Q: The target is a DinB-like domain-containing protein from unclassified Armatimonadota.

Target sequence: MTEAQLLQECRTECQQMVAEIEALLEGASPEQLQAAMGPKSWHSLQIVDHFVRAHGPYLEACRPVAAQAPAGDGQEVKLKFFTRMVVRQMRKGTVPALPNLVPPPTPAENIVQTWRDLERNTDEVWASLQGKSLSHQEFRNPELRIVRMHLADWVEIRRRHLAYHLPQFRARLKC

Starting minibinder: MTAAERIAAILGQMNEDERDEAAISLGLGIDYDPEDDDFLEDEQEVVRSSPAKIAEIRAIIEAAQ

A model of the two together, with the target as the first chain:
């Protein structure tokens, strides 16, 4: 798989997942949005807050790297070891949230709009990366700063993280 | 040497894959499973003495608490 193919696939999948989550949130009553599946689970607005906490720092770290991305030359995707292990765990098991990514019991009233803006801004950066190298420069993982990442790792992790939580929205918000 | 300086010295002995494994184990509580066939095809050549170094770092952290 080339970096260009990865970006195209992940961008398409993320657009579809964000659109589904937005539709579920828009169709839900206030009561549904705050209903949890148990005493230790997050309700839908908490999951949205968690997305803001998890995805926002990546966008901040990646903007300057993306702005300097040169034209791609058909590079094959090579994900960092960190990314491969975390993605595998998100697909096959569970990944605990780091403490600073845990949402409060009652997120801010505007949290859904904050999330929409974040995901729109992220997609705008991904659009600008079409035809670009996703591996020209490393950035530090914003949560685990010893870990170095490329833009390709960002793209894969965001796709898998949205997919990881998507069933939780469906369970809470589909009738 | 401080605990932080001792940990940094151990991390400095690791290659990038070993540091990534340490970050996943110590930070997320997810341990590499060498019996996982999906991992073994790609990762056998990069697995080093990371478990021993991770255990040493964990011991330093526990002793400092």
């Amino acid at each position: 798989m080339t970096e260009a193919q990865l970006l195209q696939e992940c961008r398409t999948e993320c657009q579809q997942m964000v659109a589904e989550i937005e539709a579920l949130l828009e169709g839900a009553s206030p009561e549904q949005l705050q209903a949890a599946m148990g005493p230790k689970s997050w309700h839908s607005l908490q999951i949205v807050d968690h997305f803001v906490r998890a995805h926002g720092p990546y966008l901040e770290a990646c903007r300057p790297v993306a702005a300097q991305a040169p034209a791609g030359d058909g590079q094959e995707v090579k994900l960092k070891f960190f990314t491969r292990m975390v993605v595998r765990q998100m697909r096959k098991g569970t990944v605990p949230a780091l403490p600073n990514l845990v949402p409060p019991p009652t997120p801010a009233e505007n949290i859904v709009q904050t999330w929409r803006d974040l995901e729109r801004n992220t997609d705008e950066v991904w659009a600008s990366l079409q035809g670009k190298s996703l591996s020209h420069q490393e950035f530090r993982n914003p949560e685990l700063r010893i870990v170095r990442m490329h833009l390709a790792d960002w793209v894969e992790i965001r796709r898998r993280h949205l997919a990881y939580h998507l069933p939780q929205f469906r369970a809470r918000l589909k009738c | 040497m401080t605990a932080a300086e001792r940990i940094a010295a151990i991390l400095g002995q690791m290659n990038e894959d070993e540091r990534d494994e340490a970050a996943i184990s110590l930070g997320l509580g997810i341990d590499y499973d060498p019996e996982d066939d999906d991992f073994l095809e790609d990762e056998q050549e990069v697995v080093r003495s990371s478990p021993a170094k991770i255990a040493e770092i964990r011991a330093i952290i526990e002793a400092a608490q």

A: Every structure and effect on binding discussed here is computed, not measured.

Q: What does the binder gain or lose with tryptophan in place of both Ile24 and Asp31? Ile24 rests against the target's Phe82 and Met85, while Asp31 only grazes Met85.

A: The pair is predicted to diminish binding and is dropped. Trp24 reaches target Phe82, Val86 and Val95 but leaves Met85, and Trp31 finds no lasting partner. A large ring may fit this hydrophobic patch poorly.

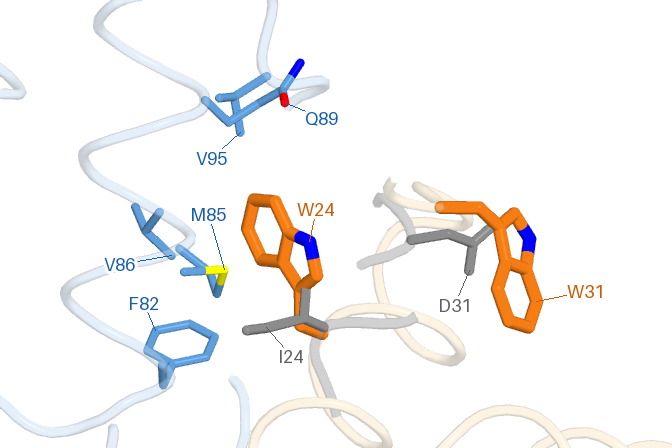
Tryptophan at binder positions 24 and 31 near target Phe82, Met85 and Val86, with old side chains gray, new ones orange and target residues blue. Here and below, any dashes link polar atoms that lie close in one sampled model; only those that persist from model to model count as bonds in the text.

Q: What about serine in place of Asp17, which lies against target Phe81, and valine in place of Glu43, which has no regular contact?

A: The predicted loss is large, with no reliable placement on the target, so the parent sequence stays. Both replacements remove negative charge, which may matter on this basic surface.

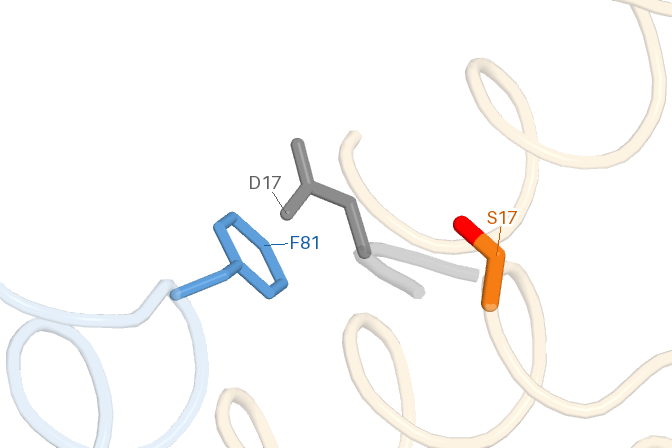
Serine in place of Asp17 near target Phe81, overlaid on the parent's pose.

Q: Suppose glycine goes in place of Glu16 and Asp20, with aspartate in place of Glu43. Glu16 forms a salt bridge with target Lys80, and Asp20 touches target Phe81 and Phe82, hydrogen bonding to the latter's backbone.

A: This variant is predicted to bind far worse, has no dependable pose and is discarded. Glycine cannot make those side-chain contacts and may also loosen the binder's second helix.

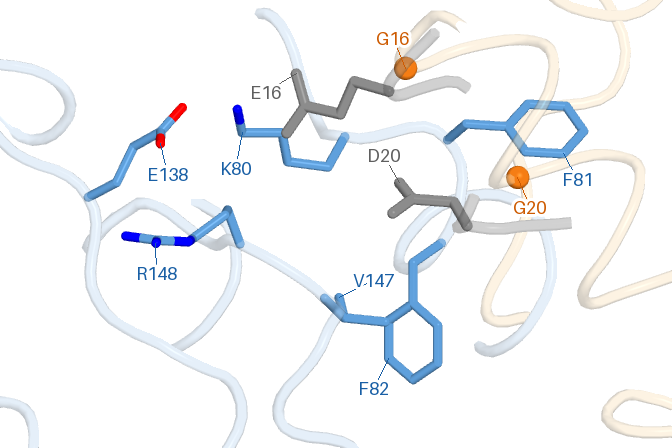
Glycine in place of Glu16 and Asp20 near target Lys80, Phe81 and Phe82, overlaid on the parent's pose.

Q: Glu16 also sits near the target's negative Glu138. How does arginine in place of Glu16 fare, again with aspartate in place of Glu43?

A: It is predicted to bind much more weakly and is not kept. Its position is uncertain, but repulsion from target Lys80 could outweigh any attraction to Glu138.

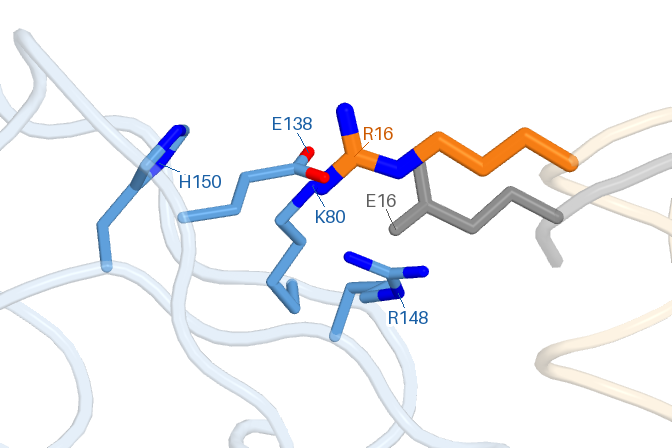
Arginine in place of Glu16 near target Lys80, Glu138 and Arg148, overlaid on the parent's pose.

Q: And aspartate in place of Glu16, the partner of target Lys80, with lysine in place of Asp20, beside target Phe82?

A: A large predicted loss rules it out, and no convincing complex emerges. Aspartate keeps the charge but has less reach, while lysine cannot accept a hydrogen bond from a backbone NH. Either could be responsible.

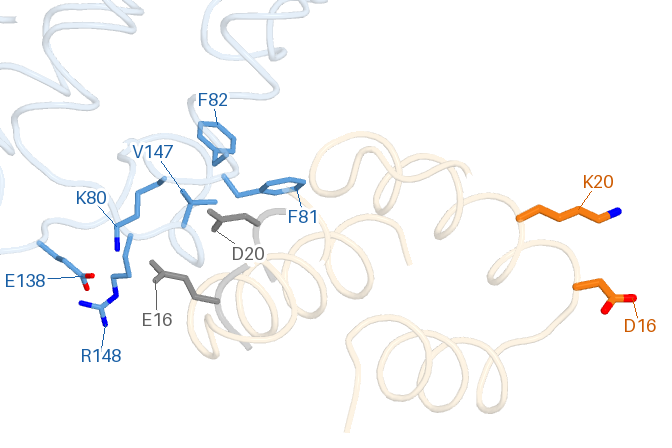
Aspartate in place of Glu16 and lysine in place of Asp20 near target Lys80 and Phe82, overlaid on the parent's pose.

Q: Asp20 meets the target's phenylalanines, and Asp38 pairs with target Lys92. What happens with leucine in place of each?

A: That is predicted to diminish binding sharply, leaving no trustworthy pose, and the parent sequence stands. Hydrophobic packing probably cannot substitute for the hydrogen bond and salt bridge.

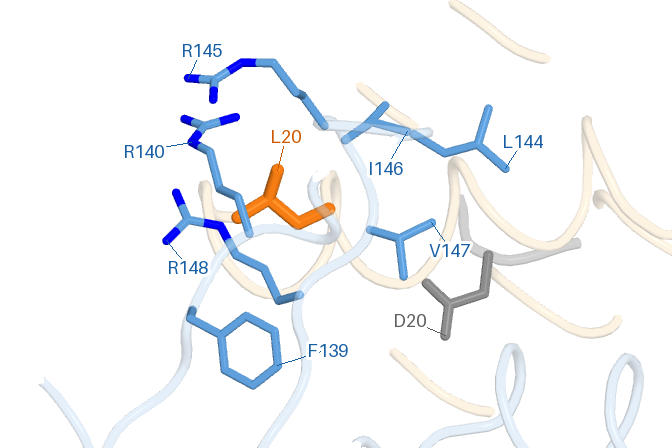
Leucine in place of Asp20 near target Ile146, Val147 and Arg148, overlaid on the parent's pose.

Q: Consider lysine in place of Glu16 and asparagine in place of both Asp17 and Ala23. The acids touch target Lys80 and Phe81 respectively, and Ala23 brushes target Leu144, Ile146 and Val147.

A: The variant is predicted to bind far worse and is set aside. Its placement is unclear, though a more positive helix plausibly suits target Lys80 badly.

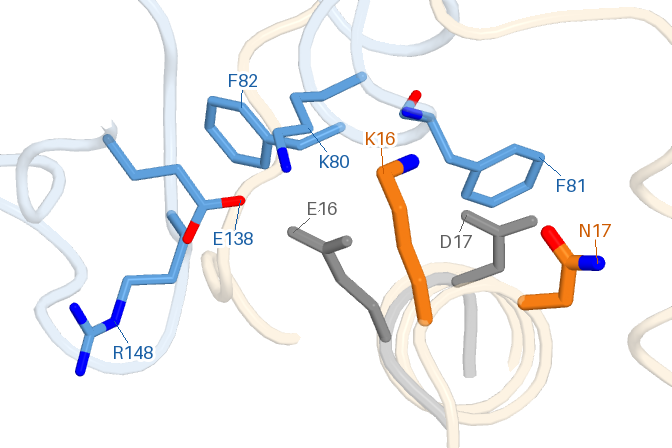
Lysine in place of Glu16 and asparagine in place of Asp17 near target Lys80 and Phe81, overlaid on the parent's pose.

Q: What of glutamine in place of Glu16, by target Lys80, and tyrosine in place of Asp20, by target Phe81 and Phe82?

A: The predicted loss is again large, with no credible pose, so neither is retained. Glutamine cannot form a salt bridge, and tyrosine may be too bulky to approach the target's backbone as aspartate does.

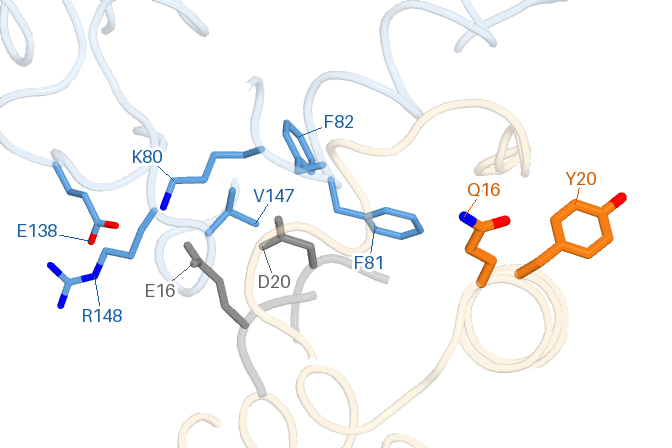
Glutamine in place of Glu16 and tyrosine in place of Asp20 near target Lys80, Phe81 and Phe82, overlaid on the parent's pose.

Q: Leu11 touches target Ile146, and the loop residue Asp36 pairs with target Arg88. What follows from phenylalanine in place of Leu11 and glutamate in place of Asp36?

A: Predicted binding is essentially unchanged, so the parent sequence remains. Phe11 still meets Ile146, and Glu36 keeps the salt bridge and adds a backbone hydrogen bond with Arg88, though binder Asp42 loses target Arg84. Both replacements preserve the original chemistry, which may explain the tolerance.

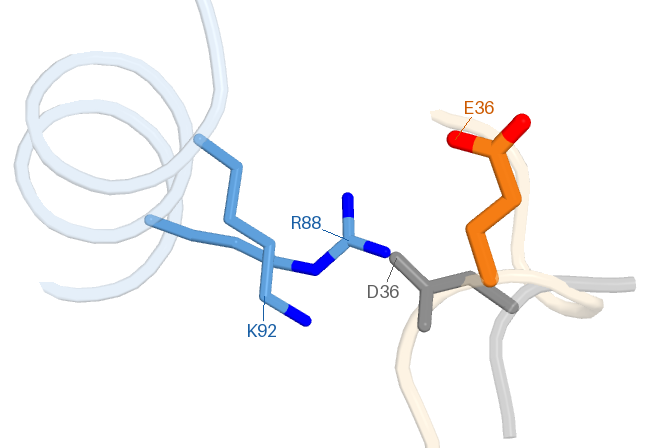
Glutamate in place of Asp36 near target Arg88 and Lys92.

Q: How about proline in place of Asp17, against target Phe81, and threonine in place of Asp42, which pairs with target Arg84?

A: This is predicted to bind much more weakly and goes no further. No pose is reliable, but proline may distort the helix, and threonine gives up the charge pairing.

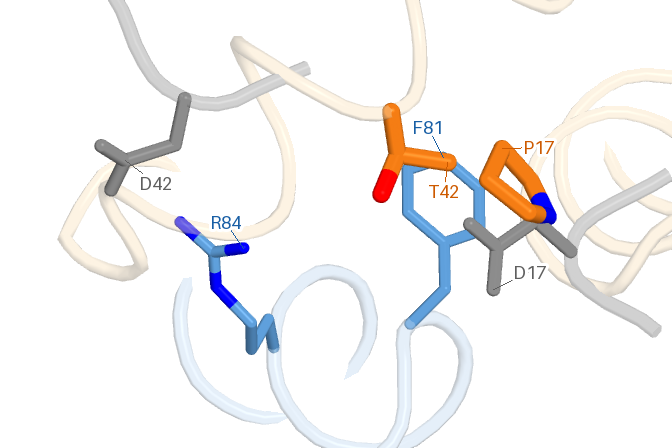
Proline in place of Asp17 and threonine in place of Asp42 near target Phe81 and Arg84, overlaid on the parent's pose.

Q: What comes of leucine in place of Ile24, which contacts target Phe82 and Met85, plus arginine in place of Pro51, which has no steady partner?

A: Together they are predicted to boost binding, and this becomes the parent sequence. Leu24 keeps both contacts and adds target Phe81 and Val86, suggesting that its shape suits the patch. Binder Glu43 takes over the salt bridge to target Arg88 from Asp36. Arg51 makes no stable contact, but its contribution cannot be separated.

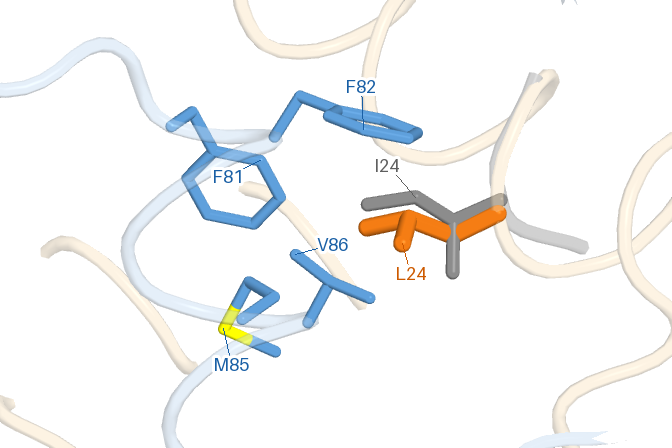
Leucine in place of Ile24 among target Phe81, Phe82, Met85 and Val86.

Q: Take leucine in place of Phe39, serine in place of Leu40 and isoleucine in place of Val47. Phe39 lies on target Met85 and Arg88, Leu40 has no regular contact, and Val47 skims target Phe81.

A: There is a predicted gain, and all three enter the parent sequence. Each position keeps its previous contacts or lack of them, while binder Tyr32 gains a hydrogen bond to the backbone of target Met85. The loop may settle better, but the contacts single out no replacement.

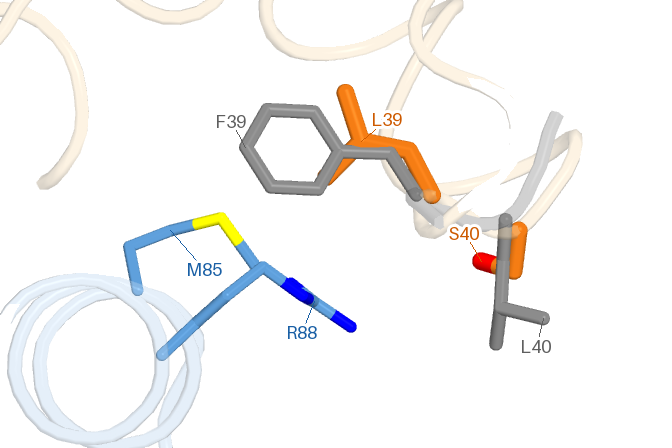
Leucine in place of Phe39 and serine in place of Leu40 near target Met85 and Arg88.

Q: What about phenylalanine in place of both Leu28 and Tyr32, with arginine in place of Glu43? Leu28 touches target Phe82, Leu98 and Leu144. Tyr32 hydrogen bonds to the backbone of target Met85 and Gln89, and Glu43 now pairs with target Arg84 and Arg88.

A: The combination is predicted to bind far worse and is rejected. Phe28 adds target Val95, Phe32 loses the hydrogen bonds, and Arg43 trades its salt bridges for a position beside the equally positive Arg84. That charge reversal is a likely contributor.

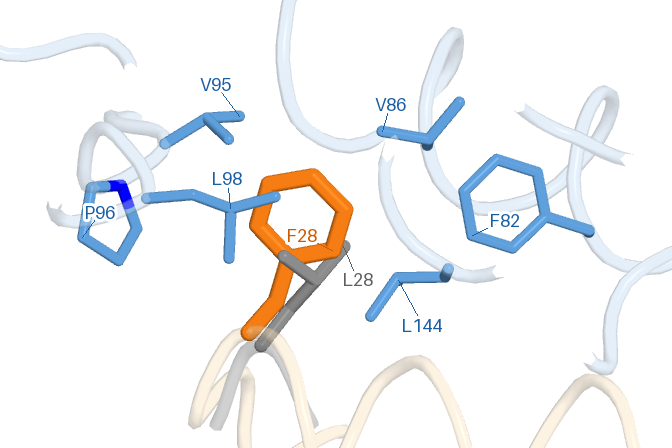
Phenylalanine in place of Leu28 near target Phe82, Val95, Leu98 and Leu144.

Q: And asparagine in place of Glu16, still paired with target Lys80, alongside glutamine in place of Asp20, still bonded to target Phe82?

A: These are predicted to diminish binding greatly and are left out. Asn16 hardly reaches Lys80, although Gln20 hydrogen bonds to the backbone of both Phe81 and Phe82. Hydrogen bonding alone seems insufficient once both charges are gone.

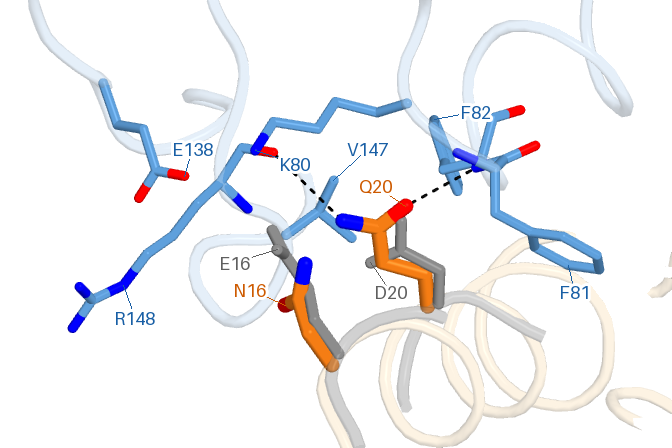
Asparagine in place of Glu16 and glutamine in place of Asp20 near target Lys80, Phe81 and Phe82.

Q: Suppose serine goes in place of Ala23, glutamate in place of Leu28 and alanine in place of Ile30. Ala23 grazes the target's loop around Ile146, Leu28 meets target Phe82, Leu98 and Leu144, and Ile30 touches target Gln89.

A: The variant is predicted to bind more weakly, so the parent sequence holds. Ser23 sits much as alanine does, but Glu28 only brushes target Pro96, and Ala30 loses contact. Lost hydrophobic packing is the probable cause.

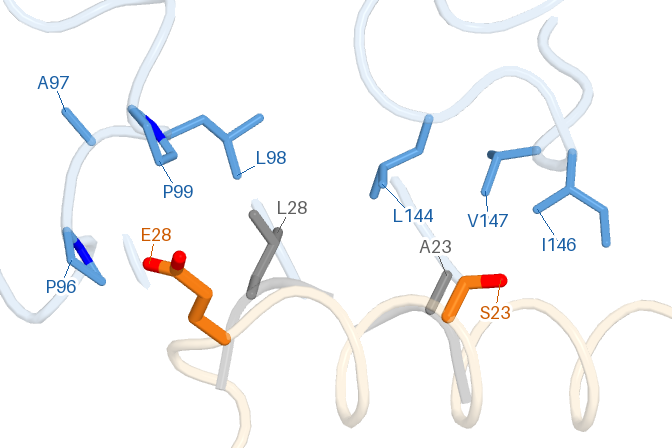
Serine in place of Ala23 and glutamate in place of Leu28 near target Pro96, Leu98, Leu144 and Ile146.

Q: What happens with histidine in place of Tyr32, which rests on target Met85 and Arg88 and hydrogen bonds to the target's backbone, and aspartate in place of the noncontacting Ala55?

A: This variant is predicted to bind better and becomes the parent sequence. His32 keeps only the packing on Met85, so those hydrogen bonds appear dispensable, and Asp55 has no lasting contact. Binder Leu11 and Arg19 regain target Ile146, and Asp36 reclaims target Arg88 from Glu43. The benefit may be indirect, since the new residues' own contacts do not explain it.

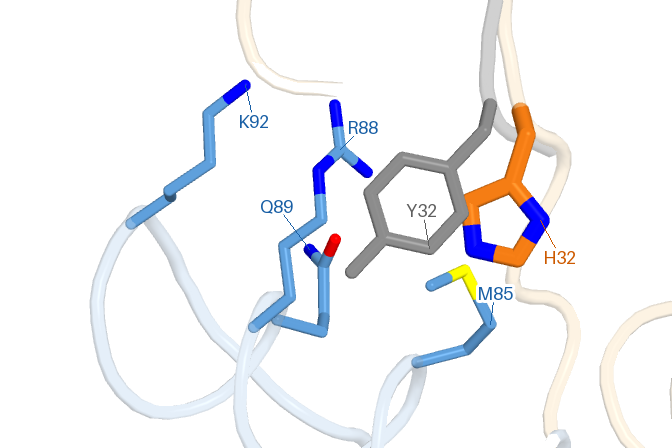
Histidine in place of Tyr32 near target Met85, Arg88 and Gln89.

Q: How does phenylalanine in place of Leu28, against target Phe82, Leu98 and Leu144, fare with threonine in place of Asp36, now paired with target Arg88 and Lys92?

A: The result is a predicted loss, and neither is kept. Thr36 loses both salt bridges, although binder Asp37 and Glu43 pick up those partners. Phe28 reaches target Val95, but binder Ile30 loses that contact and Leu24 loses target Val86. Crowding by the ring and the missing charge could both contribute.

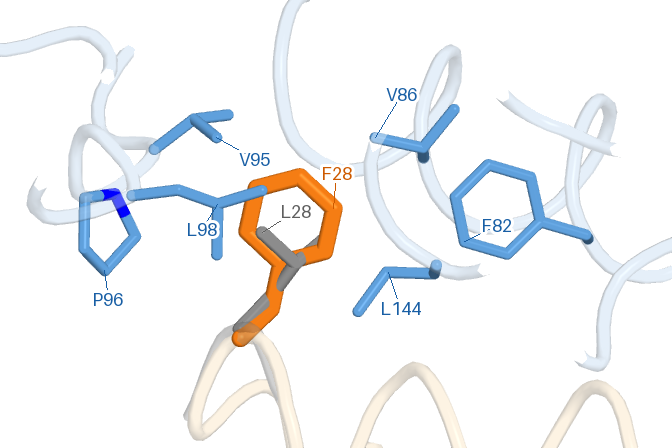
Phenylalanine in place of Leu28 near target Phe82, Val86, Val95 and Leu98.

Q: Which design is best overall?

A: It is the parent sequence carrying Leu24, His32, Leu39, Ser40, Ile47, Arg51 and Asp55. It is predicted to bind far better than the start, with a confidently modelled interface.

Final sequence: MTAAERIAAILGQMNEDERDEAALSLGLGIDHDPEDDDLSEDEQEVIRSSRAKIDEIRAIIEAAQ

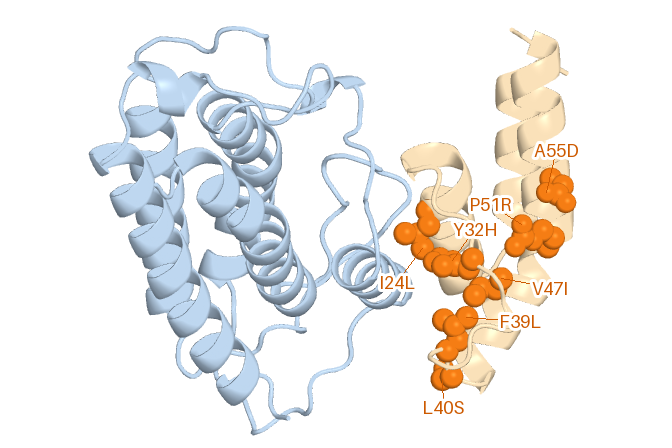
The final complex, with the target pale blue, the binder pale orange and side chains that differ from the start as orange spheres.

Q: What does this target want from a binder?

A: The predictions favor moderately sized hydrophobic side chains ringed by acids. Binder Leu24 covers target Phe81, Phe82, Met85 and Val86, and Leu28 extends the patch to target Leu98 and Leu144. Binder Ile30 meets target Gln89 and Val95, while His32 and Leu39 rest on target Met85.

Around this core, they favor binder Glu16 facing target Lys80, Asp17 beside target Phe81 and Asp20 at the backbone of target Phe82. Every variant that alters any of these shows a large predicted loss. Acids also suit binder positions 36 and 38, facing target Arg88 and Lys92, and position 43, facing target Arg84.

The predictions argue against neutralizing or reversing those charges, placing large aromatic rings at binder positions 24 or 28, or putting a charge at 28. Because the replacements all come in combinations, each single-position preference remains an inference.